Scientist: The target is the addiction module toxin RelE from Alteromonadales: MTEKLKNKHVGTHFTVEHCDKAIDSFEDALVSVSPHKKKKTVTNAIIQLIDRLANGKRMSKENFPQEGNLPQGKGKFNAFKKIPVRAYCWLSTKHPNTYFISHYTYKDKQKLDKRDIDKVHANWNSKEK

The starting minibinder is: NEAKKKLIKEARKQVKKYIKEWKKSGGSKDEFMAKVLQLADEMGIDEYDLYMGLEKEIKAAMQ

This is the structural model for those sequences.
Amino acid sequence: MTEKLKNKHVGTHFTVEHCDKAIDSFEDALVSVSPHKKKKTVTNAIIQLIDRLANGKRMSKENFPQEGNLPQGKGKFNAFKKIPVRAYCWLSTKHPNTYFISHYTYKDKQKLDKRDIDKVHANWNSKEK
Amino acid sequence: NEAKKKLIKEARKQVKKYIKEWKKSGGSKDEFMAKVLQLADEMGIDEYDLYMGLEKEIKAAMQ
Repeated sequence: MTEKLKNKHVGTHFTVEHCDKAIDSFEDALVSVSPHKKKKTVTNAIIQLIDRLANGKRMSKENFPQEGNLPQGKGKFNAFKKIPVRAYCWLSTKHPNTYFISHYTYKDKQKLDKRDIDKVHANWNSKEK
Repeated sequence: NEAKKKLIKEARKQVKKYIKEWKKSGGSKDEFMAKVLQLADEMGIDEYDLYMGLEKEIKAAMQ
């Protein structure tokens, strides 16, 4: 039985909410994950990381590094690093106790892509105005 | 670890002072959070660690 990503995940410390089309981007990233059985493992690992964040658990720099700056000096965004899938997220300034997940990418051996930075900024603008 | 704890204690002191000022000035919640995140950057503290260290103060101010 494969658990699915929920659009919104409410924990003890944070709500973790997906931006528009973020779950679609996860499905796109999964297309590249091989073999097929590994897709379930990756999905469960991402769900566990989301649960961990939402419940205010310790997040290591290895699994939850800061990746770059948000616009207007409004902080930085982080990645969930779970090879070969990566999620980008940020702590909201307007929505109390909320992390937004911008999108997911397939990052097996790829360098940080400026397109991901631009996408984070676009989603940030949409959610934080 | 001890240096990180000291930095969080200093940041808490600055945030408490800012909360008093912000309440008097009637500033927006968005401005408050932006200032807290700016402080984290200036002090070299990870935003997650700062937020978790000041969660009660931040929640009280944001209500």

Colleague: All structures and binding effects here are predicted by computation, not measured in a laboratory.

Scientist: What does p.Glu47Asp/p.Lys59Met do to the binder?

Colleague: It is predicted to be strongly deleterious, with no reliable binding pose. Glu47, in helix 3, lies against target Gly75 and Lys76 and hydrogen-bonds to the latter's backbone, while Lys59 only grazes the target. Aspartate may be too short, though either substitution could be responsible.

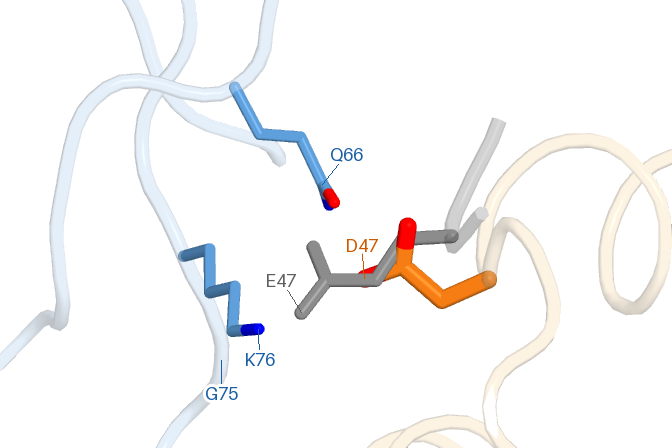
p.Glu47Asp overlaid on the earlier pose near Gln66, Gly75 and Lys76, with the old side chain gray, the new orange and target residues blue. The close-ups each come from a single predicted structure, whose polar contacts are dashed; some don't hold up in repeat predictions, and the text doesn't count them.

Scientist: And p.Asp30Glu/p.Tyr48Ile?

Colleague: The prediction is strongly deleterious, again without a credible pose. Asp30, in helix 2, touches target Lys94. Tyr48 nestles among target Phe14, Leu53, Met59, Phe64 and Tyr99, a hydrophobic pocket that branched isoleucine probably fills poorly.

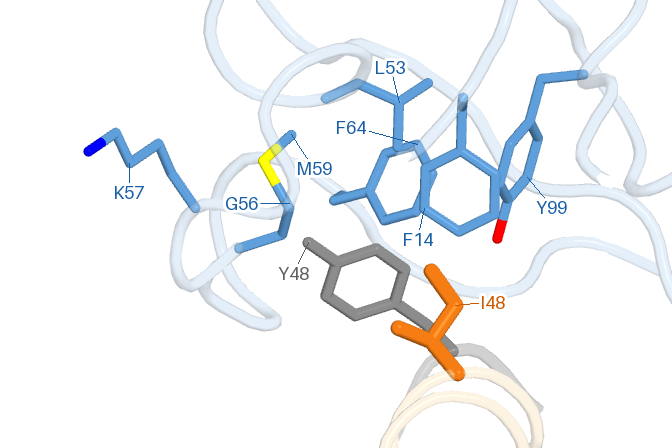
p.Tyr48Ile overlaid on the earlier pose among target Phe14, Leu53, Met59, Phe64 and Tyr99.

Scientist: What about p.Ile45Met/p.Met62Gln?

Colleague: This pair is predicted to be beneficial and becomes the baseline. Neither old residue has a steady target contact. Now Met45, in a loop, brushes target Gln66, and Gln62 stays uninvolved. Binder Glu47 gains a backbone hydrogen bond to Gln66, so the loop may settle better.

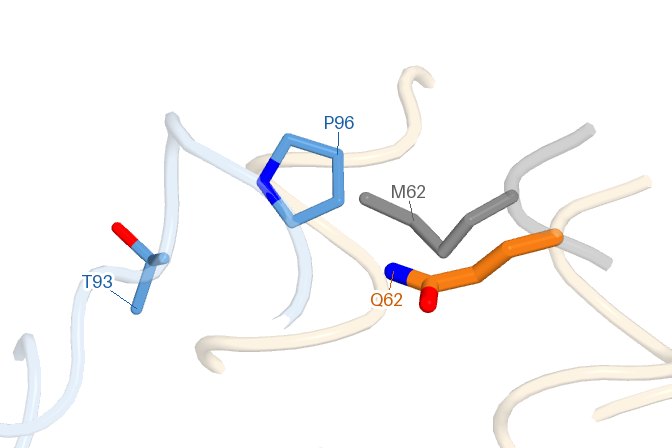
p.Met62Gln with target Thr93 and Pro96.

Scientist: How does p.Glu47Asn/p.Lys59Arg compare?

Colleague: It is predicted to be deleterious. Asn47 keeps the hydrogen bonds but loses the packing against target Gly75 and Lys76, perhaps for lack of reach. Arg59 trades contact with target Asn97 for a bond to the His13 backbone. Binder Asp30 loses the salt bridge to target Lys74 and hydrogen bond to Thr93 that it has in the baseline.

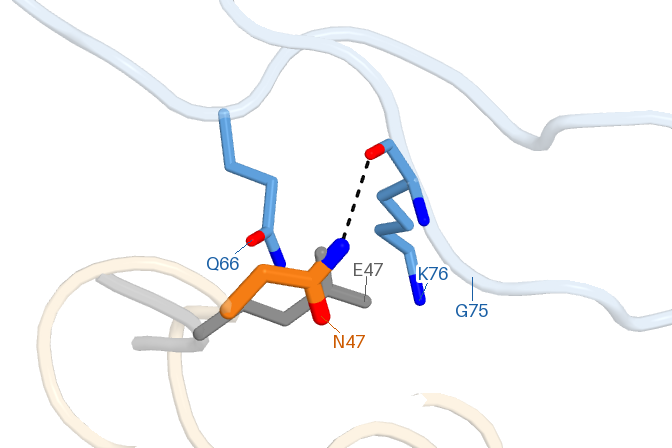
p.Glu47Asn beside target Gln66, Gly75 and Lys76.

Scientist: What happens with p.Asp41Thr/p.Tyr48Leu?

Colleague: A strongly deleterious effect is predicted, and no dependable pose emerges. Threonine cannot replace the salt bridge from Asp41, in helix 2, to target Lys76, and leucine lacks Tyr48's broad, flat ring. Either loss could matter.

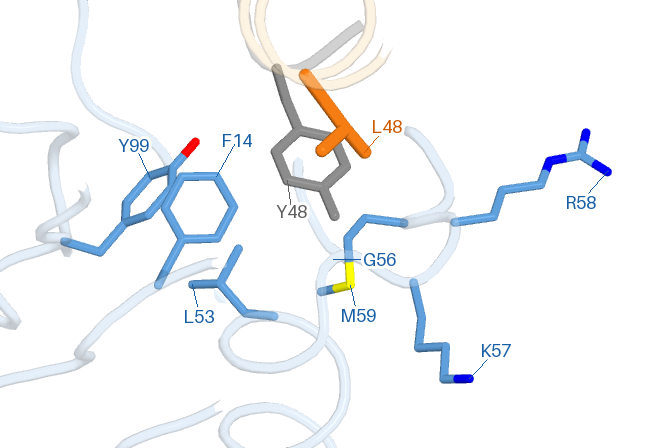
p.Tyr48Leu overlaid on the earlier pose near target Phe14, Leu53, Met59 and Tyr99.

Scientist: And p.Glu47Ser/p.Met52Glu?

Colleague: That is predicted to be strongly deleterious, leaving the pose uncertain. Serine shortens position 47. Met52, in helix 3, rests on target His13, Phe14 and Gly56, where burying a charge would probably be costly.

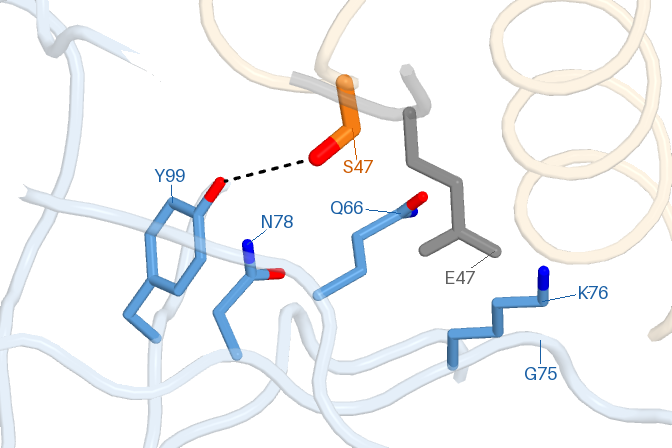
p.Glu47Ser with target Gln66, Gly75 and Lys76.

Scientist: What of p.Glu47Leu/p.Lys59Leu?

Colleague: It too is predicted to be strongly deleterious, with no trustworthy pose. Leucine has no polar tip to offer the backbone of target Lys76, which may explain it, although Lys59's contact with target Asn97 is also at stake.

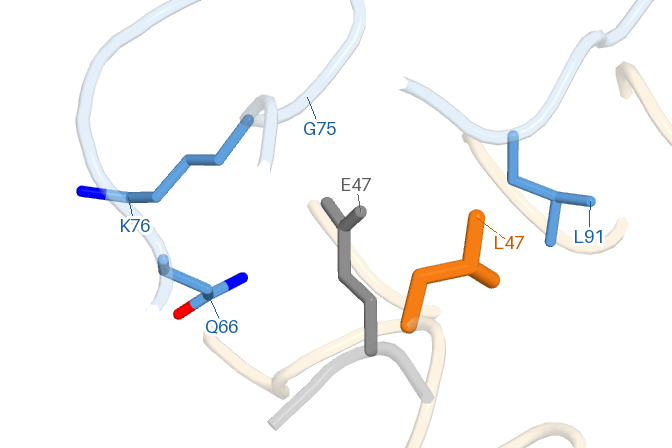
p.Glu47Leu near target Gln66, Gly75, Lys76 and Leu91.

Scientist: How does p.Asp30Ser/p.Glu47Pro fare?

Colleague: The predicted effect is deleterious. Ser30 touches target Lys94 in place of bonding to Lys74 and Thr93. Pro47 loses glutamate's hydrogen bonds and only skims target Gln66 and Leu91. Helix 2 seems to shift, with binder Leu37 moving from target Gly75 to Leu91 and Thr93.

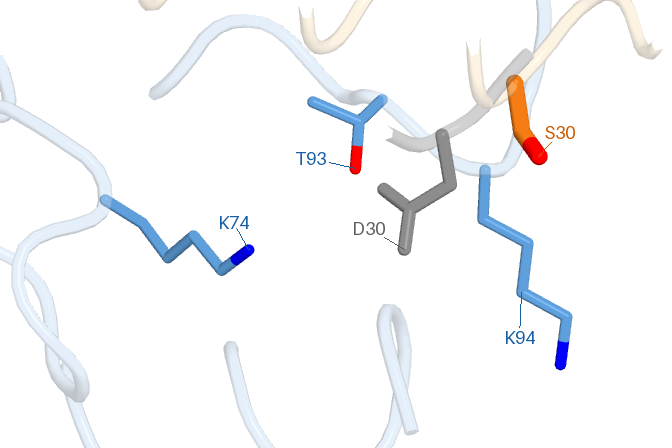
p.Asp30Ser near target Lys74, Thr93 and Lys94.

Scientist: What does p.Tyr51Phe/p.Met52Phe give?

Colleague: A strongly deleterious prediction, without a convincing pose. Tyr51, in helix 3, packs against target Phe14 and Leu91 and hydrogen-bonds to Asn97. Phenylalanine lacks its hydroxyl, and a rigid ring at 52 may crowd target His13 and Phe14.

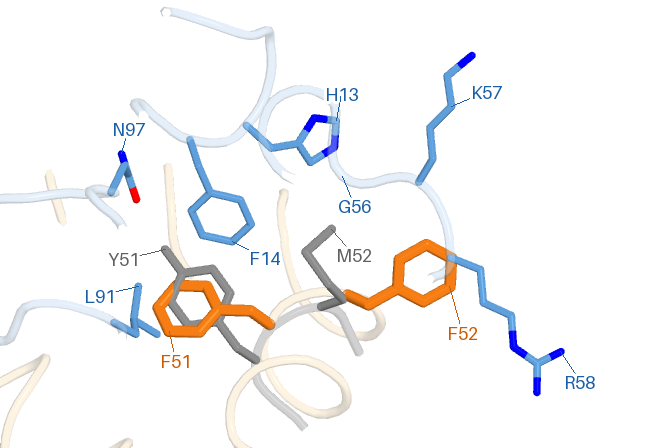
p.Tyr51Phe/p.Met52Phe near target His13, Phe14, Leu91 and Asn97.

Scientist: And p.Glu47Thr/p.Met52Ile?

Colleague: This step is predicted to be strongly deleterious. Thr47 touches target Leu91 but gives up Gln66, Gly75 and Lys76. Ile52 keeps target Phe14 but loses His13 and Gly56. Both branch close to the backbone, which may limit their reach and suit the helix poorly.

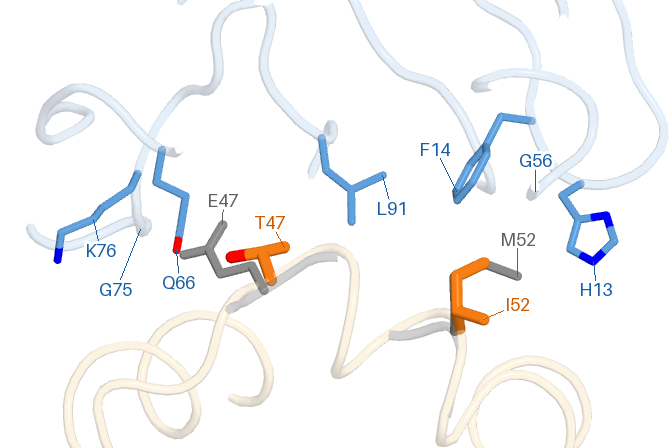
p.Glu47Thr/p.Met52Ile with target His13, Phe14, Gly56, Gln66, Lys76 and Leu91.

Scientist: What about p.Asp46Gln/p.Glu47Leu?

Colleague: The pair is predicted to be strongly deleterious, and the pose is unresolved. Asp46, in the loop, touches target Gln66 and forms a salt bridge with Lys61, which glutamine cannot do. Leu47 recurs with the same outcome, making it the likelier cause.

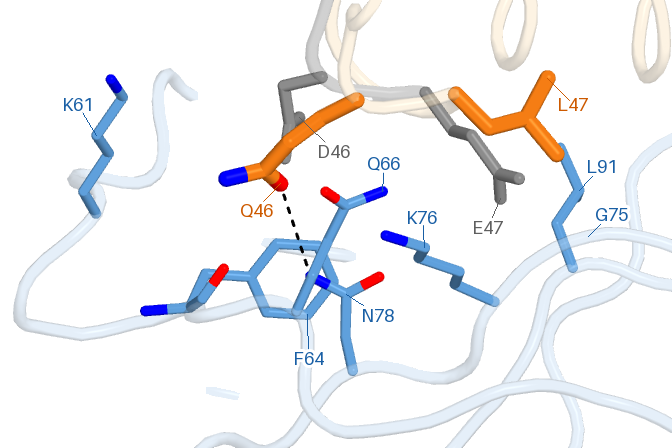
p.Asp46Gln/p.Glu47Leu near target Lys61, Gln66, Gly75 and Lys76.

Scientist: And p.Asp46Met/p.Glu47Gln?

Colleague: That is predicted to be beneficial and is carried forward. Gln47 keeps all of glutamate's contacts, suggesting that length and a polar tip matter more than charge. Met46 lies along target Ser60, Lys61 and Gln66, perhaps offsetting the salt bridges to Lys61 lost by binder residues 46 and 49. Neither substitution can be credited alone.

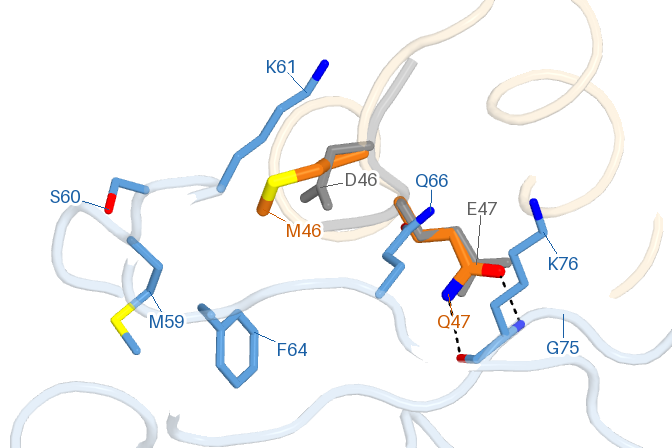
p.Asp46Met/p.Glu47Gln with target Ser60, Lys61, Gln66, Gly75 and Lys76.

Scientist: What comes of p.Asp30Ala/p.Met52Leu?

Colleague: A beneficial effect is predicted, so this becomes the baseline. Leu52 preserves methionine's packing on target His13, Phe14 and Gly56. Ala30 still touches target Thr93, though its bonds to Thr93 and Lys74 are gone, and binder Met33 gains target Leu91. Both new residues favor helices, which may help, but the contacts don't clearly explain the gain.

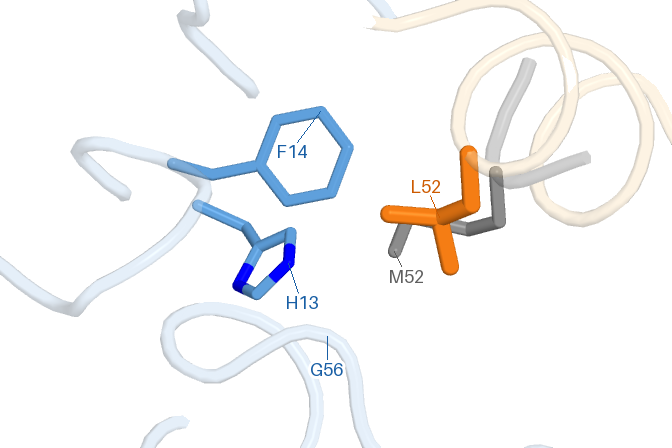
p.Met52Leu against target His13, Phe14 and Gly56.

Scientist: How about p.Tyr48Phe/p.Lys59Arg?

Colleague: It is predicted to be neutral, so the baseline stays. Phe48 fills the same pocket without the hydrogen bond to target Lys57's backbone. Arg59 bonds to target His13's backbone and packs against Asn97, which lysine only grazes. Its apparent tolerance here points to Asn47 as the trouble in their earlier pairing.

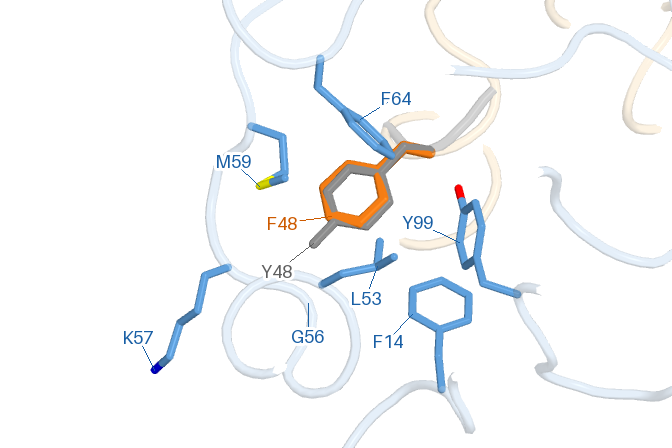
p.Tyr48Phe among target Phe14, Leu53, Lys57, Met59, Phe64 and Tyr99.

Scientist: And p.Gln38Asn/p.Tyr48Phe?

Colleague: The prediction is neutral, and neither is kept. Asn38, in helix 2, bonds to target Gly73's backbone, where Gln38 has no steady contact, while binder Met33 loses target Leu91. Phe48 again keeps the packing, so the ring appears to matter more than the hydroxyl.

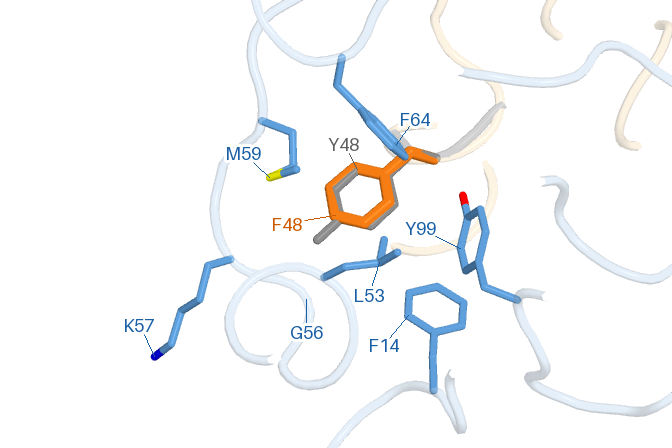
p.Tyr48Phe with target Phe14, Leu53, Gly56, Met59, Phe64 and Tyr99.

Scientist: What does p.Met33Tyr/p.Tyr51Phe do?

Colleague: It is predicted to be strongly deleterious. Tyr33, in helix 2, keeps target Thr93, swaps Leu91 for Pro96 and hydrogen-bonds to Asn97. Phe51 loses target Asn97 and Phe14, retaining only Leu91, and binder Glu55 leaves target His13. Both pairs containing Phe51 fare badly, hinting that the hydroxyl holds this ring in place.

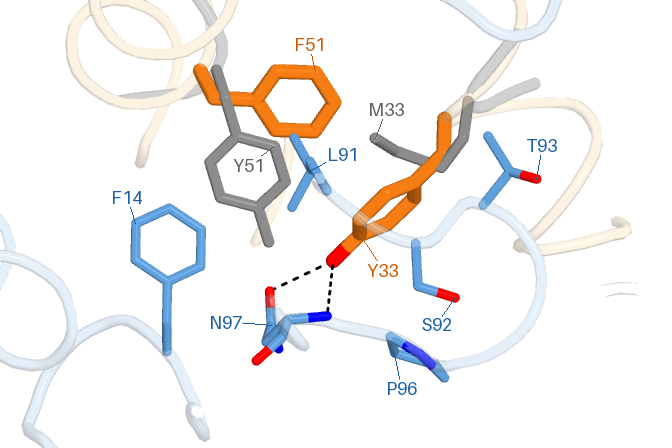
p.Met33Tyr/p.Tyr51Phe near target Phe14, Leu91, Thr93, Pro96 and Asn97.

Scientist: Which design is best overall?

Colleague: The one carrying p.Asp30Ala/p.Ile45Met/p.Asp46Met/p.Glu47Gln/p.Met52Leu/p.Met62Gln. It is predicted to bind far better than the start, with a confidently modelled interface.

Its sequence is: NEAKKKLIKEARKQVKKYIKEWKKSGGSKAEFMAKVLQLADEMGMMQYDLYLGLEKEIKAAQQ

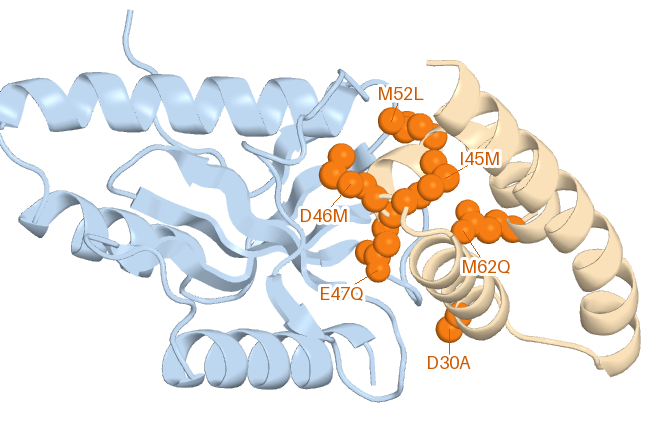
The final complex, with the target pale blue, the binder pale orange and side chains that differ from the start as orange spheres.

Scientist: So what does this target want from a binder?

Colleague: The predictions favor an interface centered on helix 3. Position 48 suits an aromatic ring, tyrosine or phenylalanine, in the pocket around target Phe14 and Phe64. Position 47 suits glutamine or glutamate, long and polar enough to lie along target Gly75 and bond to Lys76's backbone. Tyrosine at 51 reaches target Asn97, and leucine or methionine at 52 covers target His13 and Phe14.

Around these, the favored design has Met46 against target Lys61, Asp41 paired with target Lys76, Glu55 bonded to target His13, and nonpolar Ala30, Met33, Ala34 and Leu37 packing from helix 2. The acids at 30 and 46 appear dispensable.

Since every step pairs substitutions, individual effects are inferred, but the predictions argue against short or nonpolar residues at 47, leucine or isoleucine at 48, phenylalanine at 51, and glutamate, phenylalanine or isoleucine at 52.